The target is a putative PIN family toxin from a bacterial toxin-antitoxin system: MLRAVLDANVYVSAIIQPAGTPGRLIERFLRNASFEVVLSPSIVDEVLRALAYRKVRKLLRGADAQLWLEDIVVLADVVADTQLSAVCDDPDDDKFLAAALEGRASHVVTGDRRFLAVGEHAGVEIVTPRAFLNLLGP

The starting design is a minibinder of 78 residues: MTSFELFQEVGRLIKQIPPEEWYEAVQVLPDVKGFSAEERREFLEELREFVAEYGLTSAEQFKRHFREAKRRVEARRQ

Co-folded model of the target and the binder:
């Protein structure tokens, strides 16, 4: 079974636009167990902060984002934060690769072009949500 | 024990049942959100004891063990 770390914006896009590709990935995880999600405390914290932004909260329109994320955290594999430095242009993105290595994920899923430009690191492929959804199949 | 730590350990138990039943099983977790750190530790111990004694093969069985563990922790409140 494929194991992946999802970028914080994948979670945010999923709850805002459930019918979009990020939303379909979370649905495949939650309801079909089509792949395994790897998280870390630092990634959870970043997702929580992003969901708290005023303009994001307005888009949620009363959806309970915290309960939604808790369902994901329960079913995900939460690994310890580890240090990985100077791989990404944005140091804040290094945590996703660190979680992937710690949790033996084969992929990091992101829509961020700068992160995608890394391509691969230590056997971890960095792919778009659409590319990853295609790997899961129907 | 924090809520996230409890949920991680409970998630490991839920993953013992068929994957198509996992989402049903997680729906009971809000029922213990009011527990203290000590109550969360006690709850996890009770839940593990029910699983060890009676097994765990379905969401229905998980929810039964969950509710019984919750009752035991609540019964200790004075």
């Amino acid at each position: 079974m494929l194991r992946a770390v999802l970028d914080a914006n994948v979670y945010v896009s999923a709850i805002i636009q459930p019918a979009g590709t990020p939303g379909r990935l979370i649905e495949r995880f939650l309801r079909n167990a089509s792949f395994e999600v790897v998280l870390s405390p630092s990634i959870v914290d970043e997702v929580l902060r992003a969901l708290a932004y005023r303009k994001v909260r307005k888009l949620l329109r009363g959806a309970d984002a915290q309960l939604w994320l808790e369902d994901i955290v329960v079913l995900a594999d939460v690994v310890a934060d580890t240090q990985l430095s100077a791989v990404c242009d944005d140091p804040d993105d290094d945590k996703f690769l660190a979680a992937a290595l710690e949790g033996r994920a084969s992929h990091v899923v992101t829509g961020d072009r700068r992160f995608l430009a890394v391509g691969e690191h230590a056997g971890v492929e960095i792919v778009t949500p659409r590319a990853f959804l295609n790997l899961l199949g129907p | 024990m924090t809520s996230f730590e409890l949920f991680q350990e409970v998630g490991r138990l839920i993953k013992q049942i068929p994957p198509e039943e996992w989402y049903e099983a997680v729906q009971v977790l809000p029922d213990v959100k009011g527990f203290s750190a000590e109550e969360r530790r006690e709850f996890l111990e009770e839940l593990r004891e029910f699983v060890a004694e009676y097994g765990l093969t379905s969401a229905e069985q998980f929810k039964r063990h969950f509710r019984e563990a919750k009752r035991r922790v609540e019964a200790r409140r004075q």

The site centres on a target helix that presents nonpolar Leu67, Val73, Val74 and Leu75 beside acidic Glu70 and Asp71. Ala76 leads into a strand carrying Asp77 and Val78, while Leu30, Arg31, Ala33, Pro41 and Val44 lie around the edges. All structures and binding changes described here are computed, and none was measured in a laboratory. Each trial makes one or more replacements in the incumbent, the best binder so far.

Trial 1. Lys15, in the binder's first helix, rests against target Leu75 and hydrogen bonds to the backbone of Leu75 and Ala76. What does K15L do?

Prediction: The modelled interaction gets much weaker, and the binder can no longer be placed reliably. A leucine side chain cannot donate hydrogen bonds, which probably accounts for part of the loss.

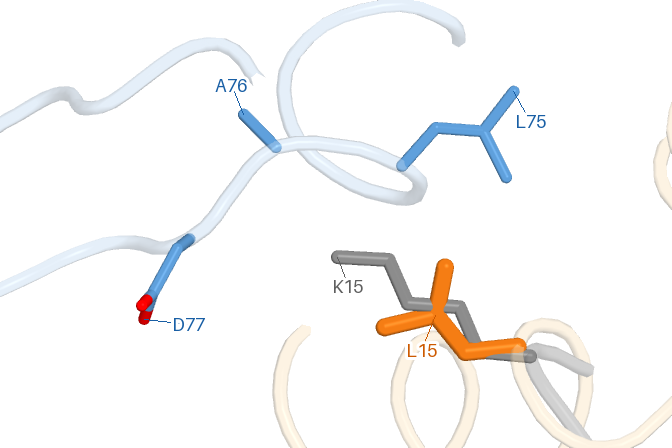
K15L overlaid on the incumbent's pose, with the old side chain gray, the new one orange, and target Leu75, Ala76 and Asp77 blue. Dashes in these pictures mark polar contacts in a single prediction; only those that persist from model to model count as bonds in the text.

Trial 2. In the binder's second helix, Pro19 grazes target Ala33 and Gln27 grazes target Asp71. What follows from P19I+Q27H?

Prediction: Modelled binding is far weaker, with no dependable pose. Proline may help start this helix, but the effects of the two replacements cannot be separated.

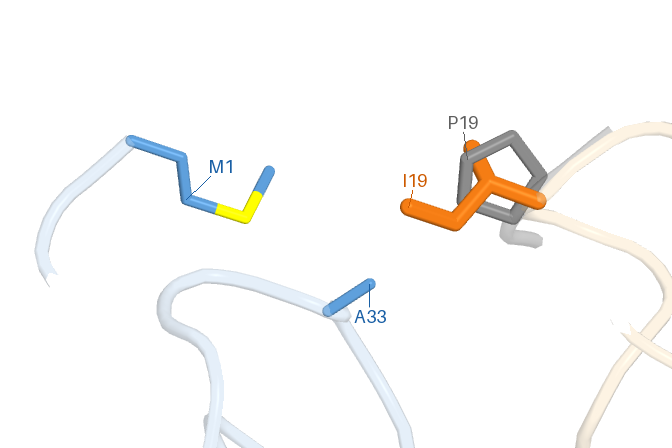
P19I with target Met1 and Ala33.

Trial 3. K15R puts another positive side chain where lysine bonds to the backbone of target Leu75 and Ala76. How does it compare?

Prediction: The modelled interaction weakens, and the binder's placement is uncertain. Charge alone seems insufficient: lysine's compact amino group may fit these backbone oxygens better than arginine's broad guanidinium.

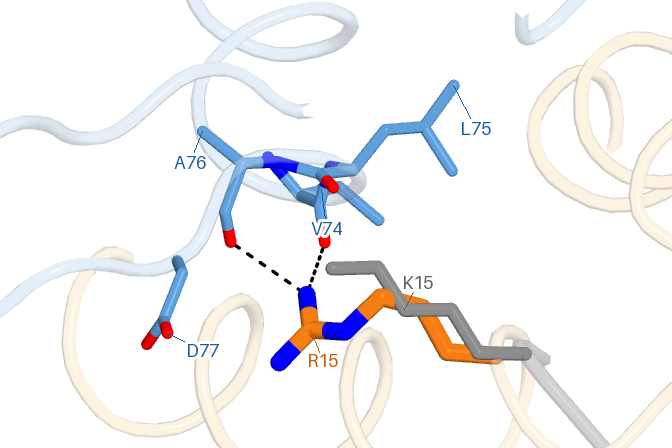
K15R with target Val74, Leu75, Ala76 and Asp77.

Trial 4. Leu56 lies in a binder loop and makes no consistent contact with the target. What is the effect of L56F?

Prediction: Computed binding is essentially unchanged, and the replacement is not kept. The new ring makes no lasting contact either, which probably explains the result, although binder Phe4 now reaches target Val78.

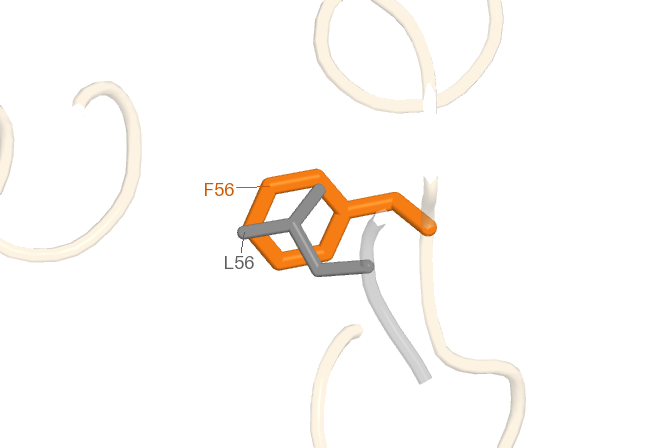
L56F, with no target residue near enough to draw.

Trial 5. Ile14, in the binder's first helix, only brushes target Val74 and Leu75. What happens with I14E?

Prediction: A much weaker interaction is modelled, without a trustworthy pose. A charge is probably costly beside this nonpolar patch, and isoleucine may also support the binder's own fold.

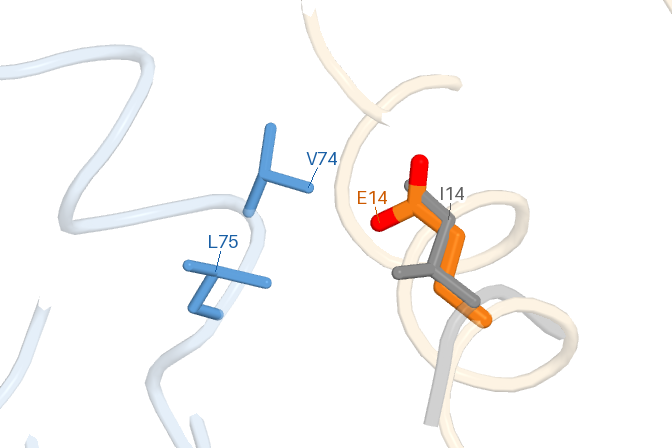
I14E overlaid on the incumbent's pose, with target Val74 and Leu75.

Trial 6. Binder Lys15 bonds to the target backbone, and Leu29 in the second helix lies against target Val74. How does K15R+L29R fare?

Prediction: The modelled interaction gets weaker and the pose is unresolved. K15R was already unfavorable alone, so this says little about Arg29.

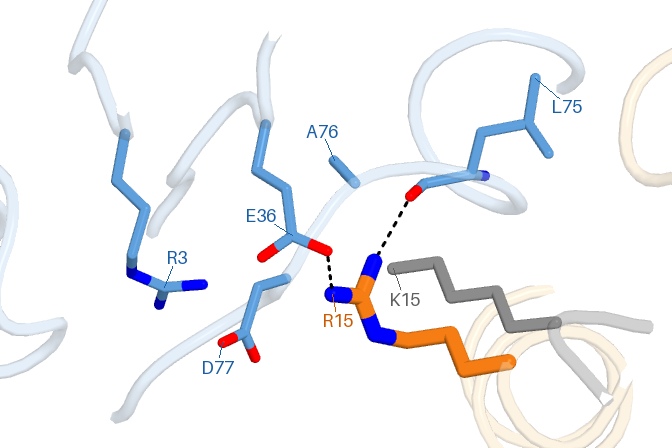
K15R with target Arg3, Glu36, Leu75, Ala76 and Asp77.

Trial 7. Tyr23, in the binder's second helix, leans on target Leu30 and Arg31. What does Y23G change?

Prediction: Modelled binding weakens, leaving no clear docking arrangement. Glycine removes the ring and tends to loosen helices, and either could be responsible. The starting design remains the incumbent.

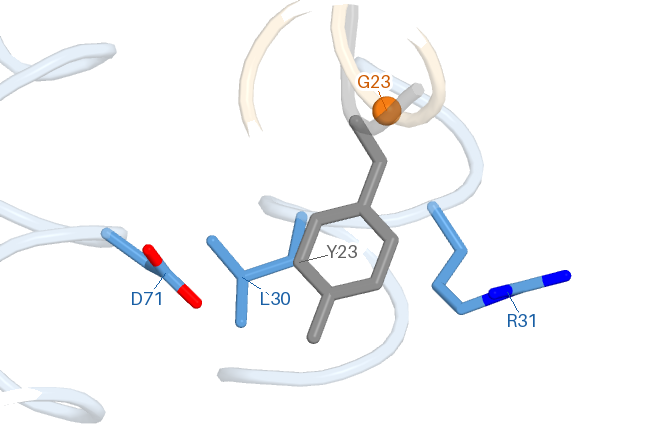
Y23G with target Leu30, Arg31 and Asp71.

Trial 8. Phe7, in the binder's first helix, sits against target Glu70 and Val74. What comes of F7L?

Prediction: The modelled interaction gets much stronger, and this variant becomes the incumbent. Leu7 keeps both partners, and binder Lys33 now meets target Leu67. The smaller nonpolar side chain may let the binder settle more comfortably on the target helix.

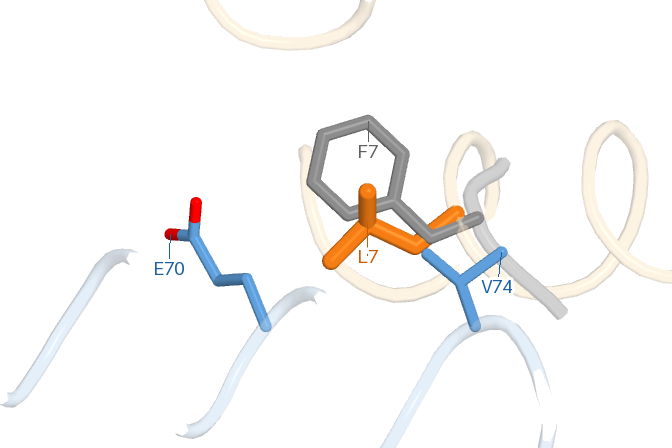
F7L with target Glu70 and Val74.

Trial 9. Ser3, early in the binder's first helix, has no regular partner on the target. What does S3R do?

Prediction: Computed binding becomes far weaker. Arg3 forms a salt bridge with target Glu70, but the binder shifts and its Lys33 leaves target Leu67. The new charge pair apparently fails to make up for the altered fit.

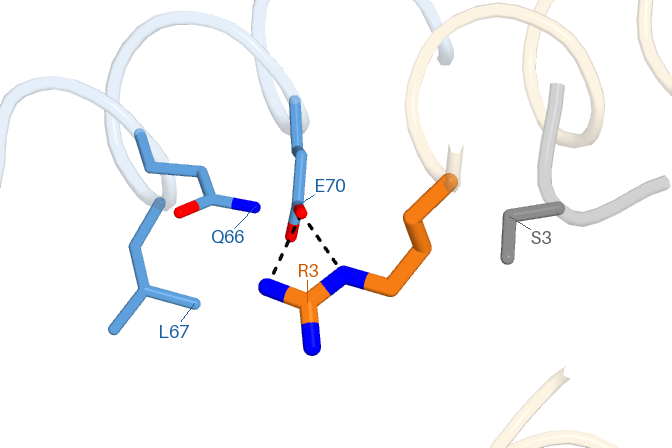
S3R with target Gln66, Leu67 and Glu70.

Trial 10. L29V shortens the binder side chain that lies against target Val74 from the second helix. How does the interface respond?

Prediction: The modelled interaction strengthens, so L29V joins F7L in the incumbent. Val29 only skims Val74, and binder Val26 loses its packing against target Leu75. These reduced contacts do not explain the gain.

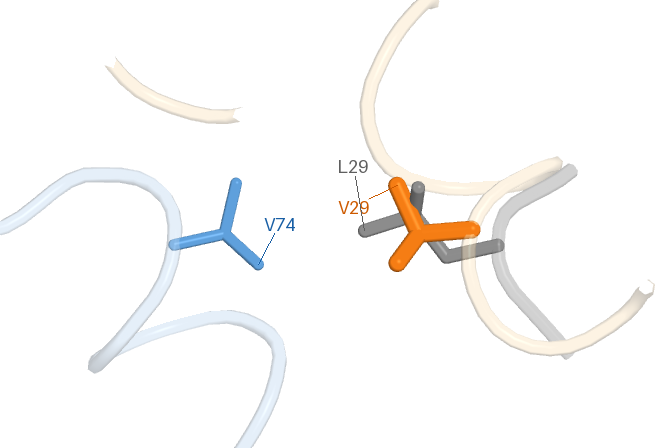
L29V with target Val74.

Trial 11. Val26, within the binder's second helix, nestles against target Asp71 and Val74. What is expected of V26P?

Prediction: The interaction is much weaker in the model. Pro26 hardly reaches either partner, the binder moves, and its Lys15 loses the hydrogen bond to target Ala76. Proline lacks a backbone amide hydrogen and probably distorts the helix.

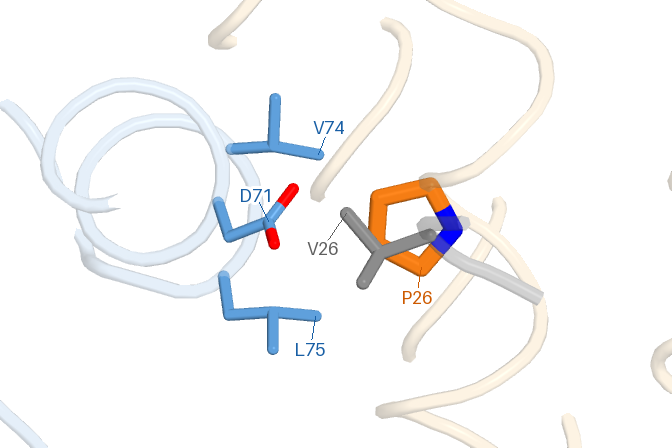
V26P with target Asp71, Val74 and Leu75.

Trial 12. Binder Lys15 bonds to the backbone of target Leu75 and Ala76, while binder Val29 skims target Val74. What happens with K15I+V29I?

Prediction: Modelled binding weakens sharply, and no reliable pose emerges. Neither replacement is isolated, but the resemblance to K15L suggests that losing lysine's hydrogen bonds contributes.

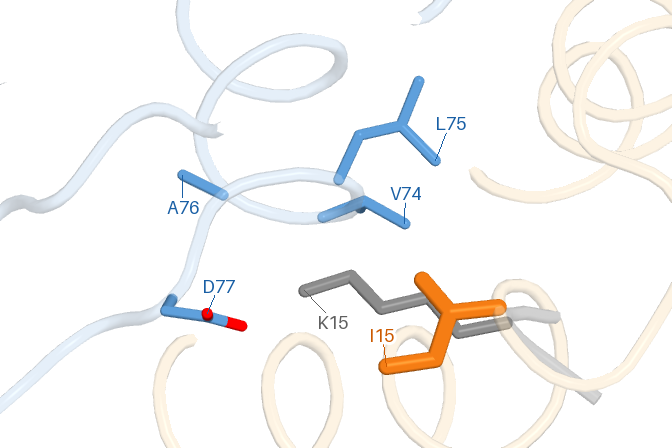
K15I overlaid on the incumbent's pose, with target Val74, Leu75, Ala76 and Asp77.

Trial 13. Phe4, in the binder's first helix, covers target Val44, Val73 and Val78. What follows from F4A?

Prediction: The modelled interaction gets weaker. Ala4 makes no persistent contact, and although binder Gln8 gains a hydrogen bond to the backbone of target Val73, binder Lys15 loses its bond to target Ala76. Uncovering the valine cluster is the likely cost.

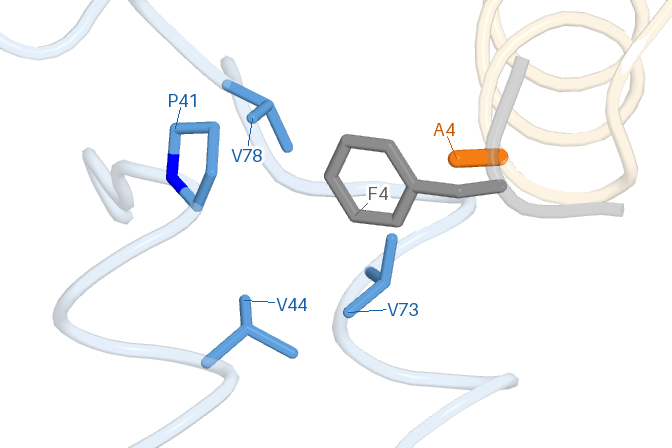
F4A with target Pro41, Val44, Val73 and Val78.

Trial 14. V26A places alanine where the binder's valine meets target Asp71 and Val74. How does it fare?

Prediction: Weaker binding is computed. Ala26 makes only glancing contact with target Asp71, Val74 and Leu75. Since alanine suits helices, the loss probably reflects missing side chain bulk.

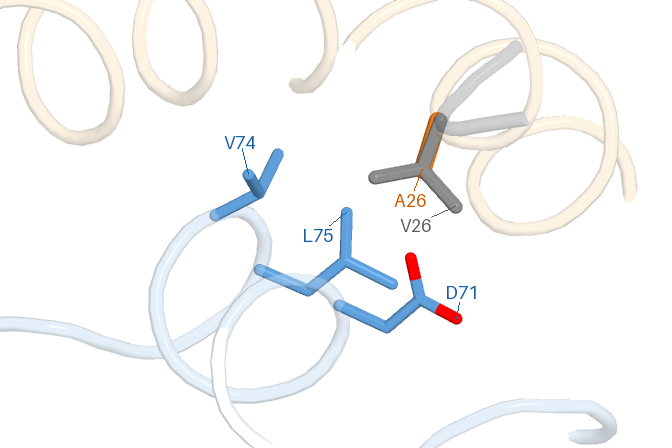
V26A with target Asp71, Val74 and Leu75.

Trial 15. Binder Phe4 covers target Val44, Val73 and Val78, and binder Leu7 contacts target Glu70, Val73 and Val74. What does F4L+L7H do?

Prediction: The modelled interaction holds about level, and the incumbent stays. Leu4 retains only Val78, while His7 keeps Glu70 and Val74. Binder Lys15 loses its bond to target Ala76, but binder Gln8 gains hydrogen bonds to the target backbone at Val73, Ala76 and Val78, which may offset the lost packing.

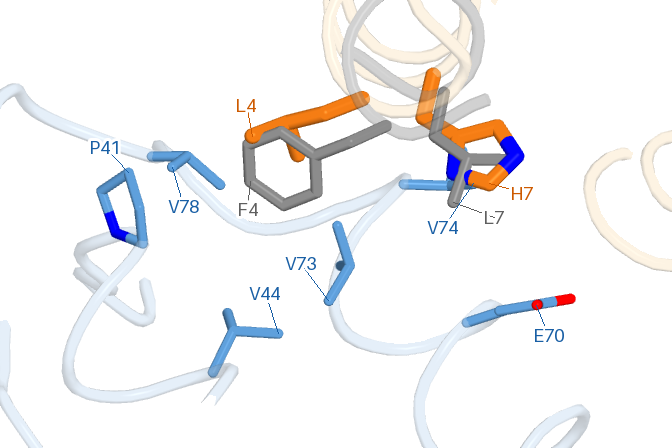
F4L+L7H with target Pro41, Val44, Glu70, Val73, Val74 and Val78.

Trial 16. Lys33, in a binder loop, lies against target Leu67. What is the effect of K33L?

Prediction: The modelled interaction gets far weaker, and the binder's position becomes doubtful. Leucine might seem a natural partner for Leu67, but target Glu70 is also nearby, so lysine's positive charge may matter here.

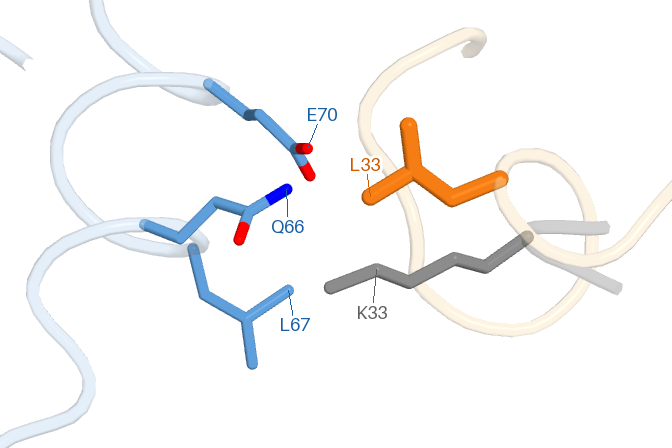
K33L overlaid on the incumbent's pose, with target Gln66, Leu67 and Glu70.

Trial 17. Binder Ser3 has no stable target contact, and Trp22 in the second helix rests on target Ala33 and Leu75. What comes of S3W+W22R?

Prediction: The modelled interaction gets stronger, and both replacements are kept. Trp3 lies against target Glu70 and hydrogen bonds to it, whereas Arg22 just brushes target Leu75. Binder Tyr23 gains contact with target Asp71, and binder Lys15 loses its hydrogen bond to Leu75. The indole's mix of packing and hydrogen bonding may help, but neither replacement can be credited alone.

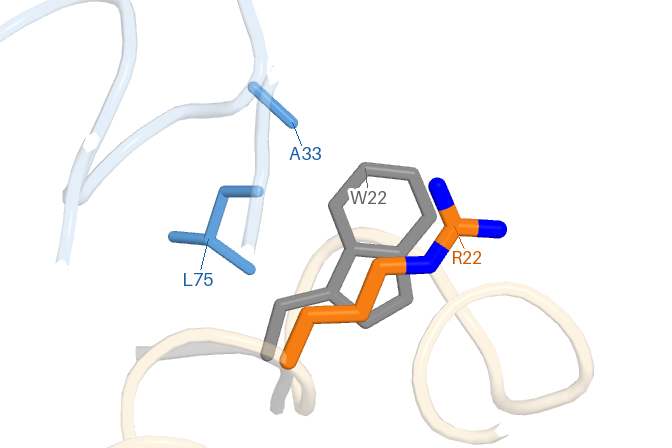
W22R with target Ala33 and Leu75.

The best design overall carries S3W+F7L+W22R+L29V. Its interface is confidently modelled, and its predicted interaction is much stronger than that of the start.

Its sequence is: MTWFELLQEVGRLIKQIPPEERYEAVQVVPDVKGFSAEERREFLEELREFVAEYGLTSAEQFKRHFREAKRRVEARRQ

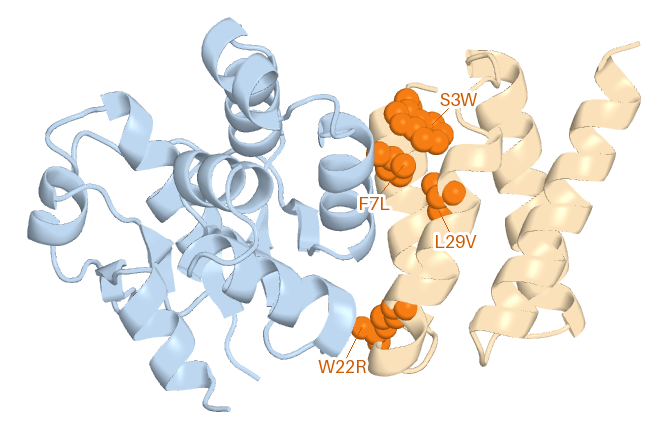
The final complex, with the target pale blue, the binder pale orange, and side chains that differ from the start as orange spheres.

The predictions favor a binder that covers target Val73, Val74 and Leu75 with nonpolar side chains of suitable size. On the binder, leucine is preferred to phenylalanine at position 7, valine to leucine at 29, and valine to alanine or proline at 26. Binder Phe4 extends the cover to target Val44, Tyr23 to target Leu30 and Arg31, Gln8 to target Val78, and Pro30 to target Leu67.

Around that core, they favor lysine at binder position 15 to hydrogen bond with the target backbone, and lysine at 33, which forms a salt bridge with target Glu70 in the final model. Binder Trp3 also engages Glu70 and is favored together with Arg22.

The predictions argue against replacing either of those lysines, stripping the rings at binder positions 4 and 23 down to alanine or glycine, and placing glutamate at 14, proline at 26 or arginine at 3. Extra contacts alone are a poor guide: a variant that gains a salt bridge but shifts the pose is predicted to bind far more weakly.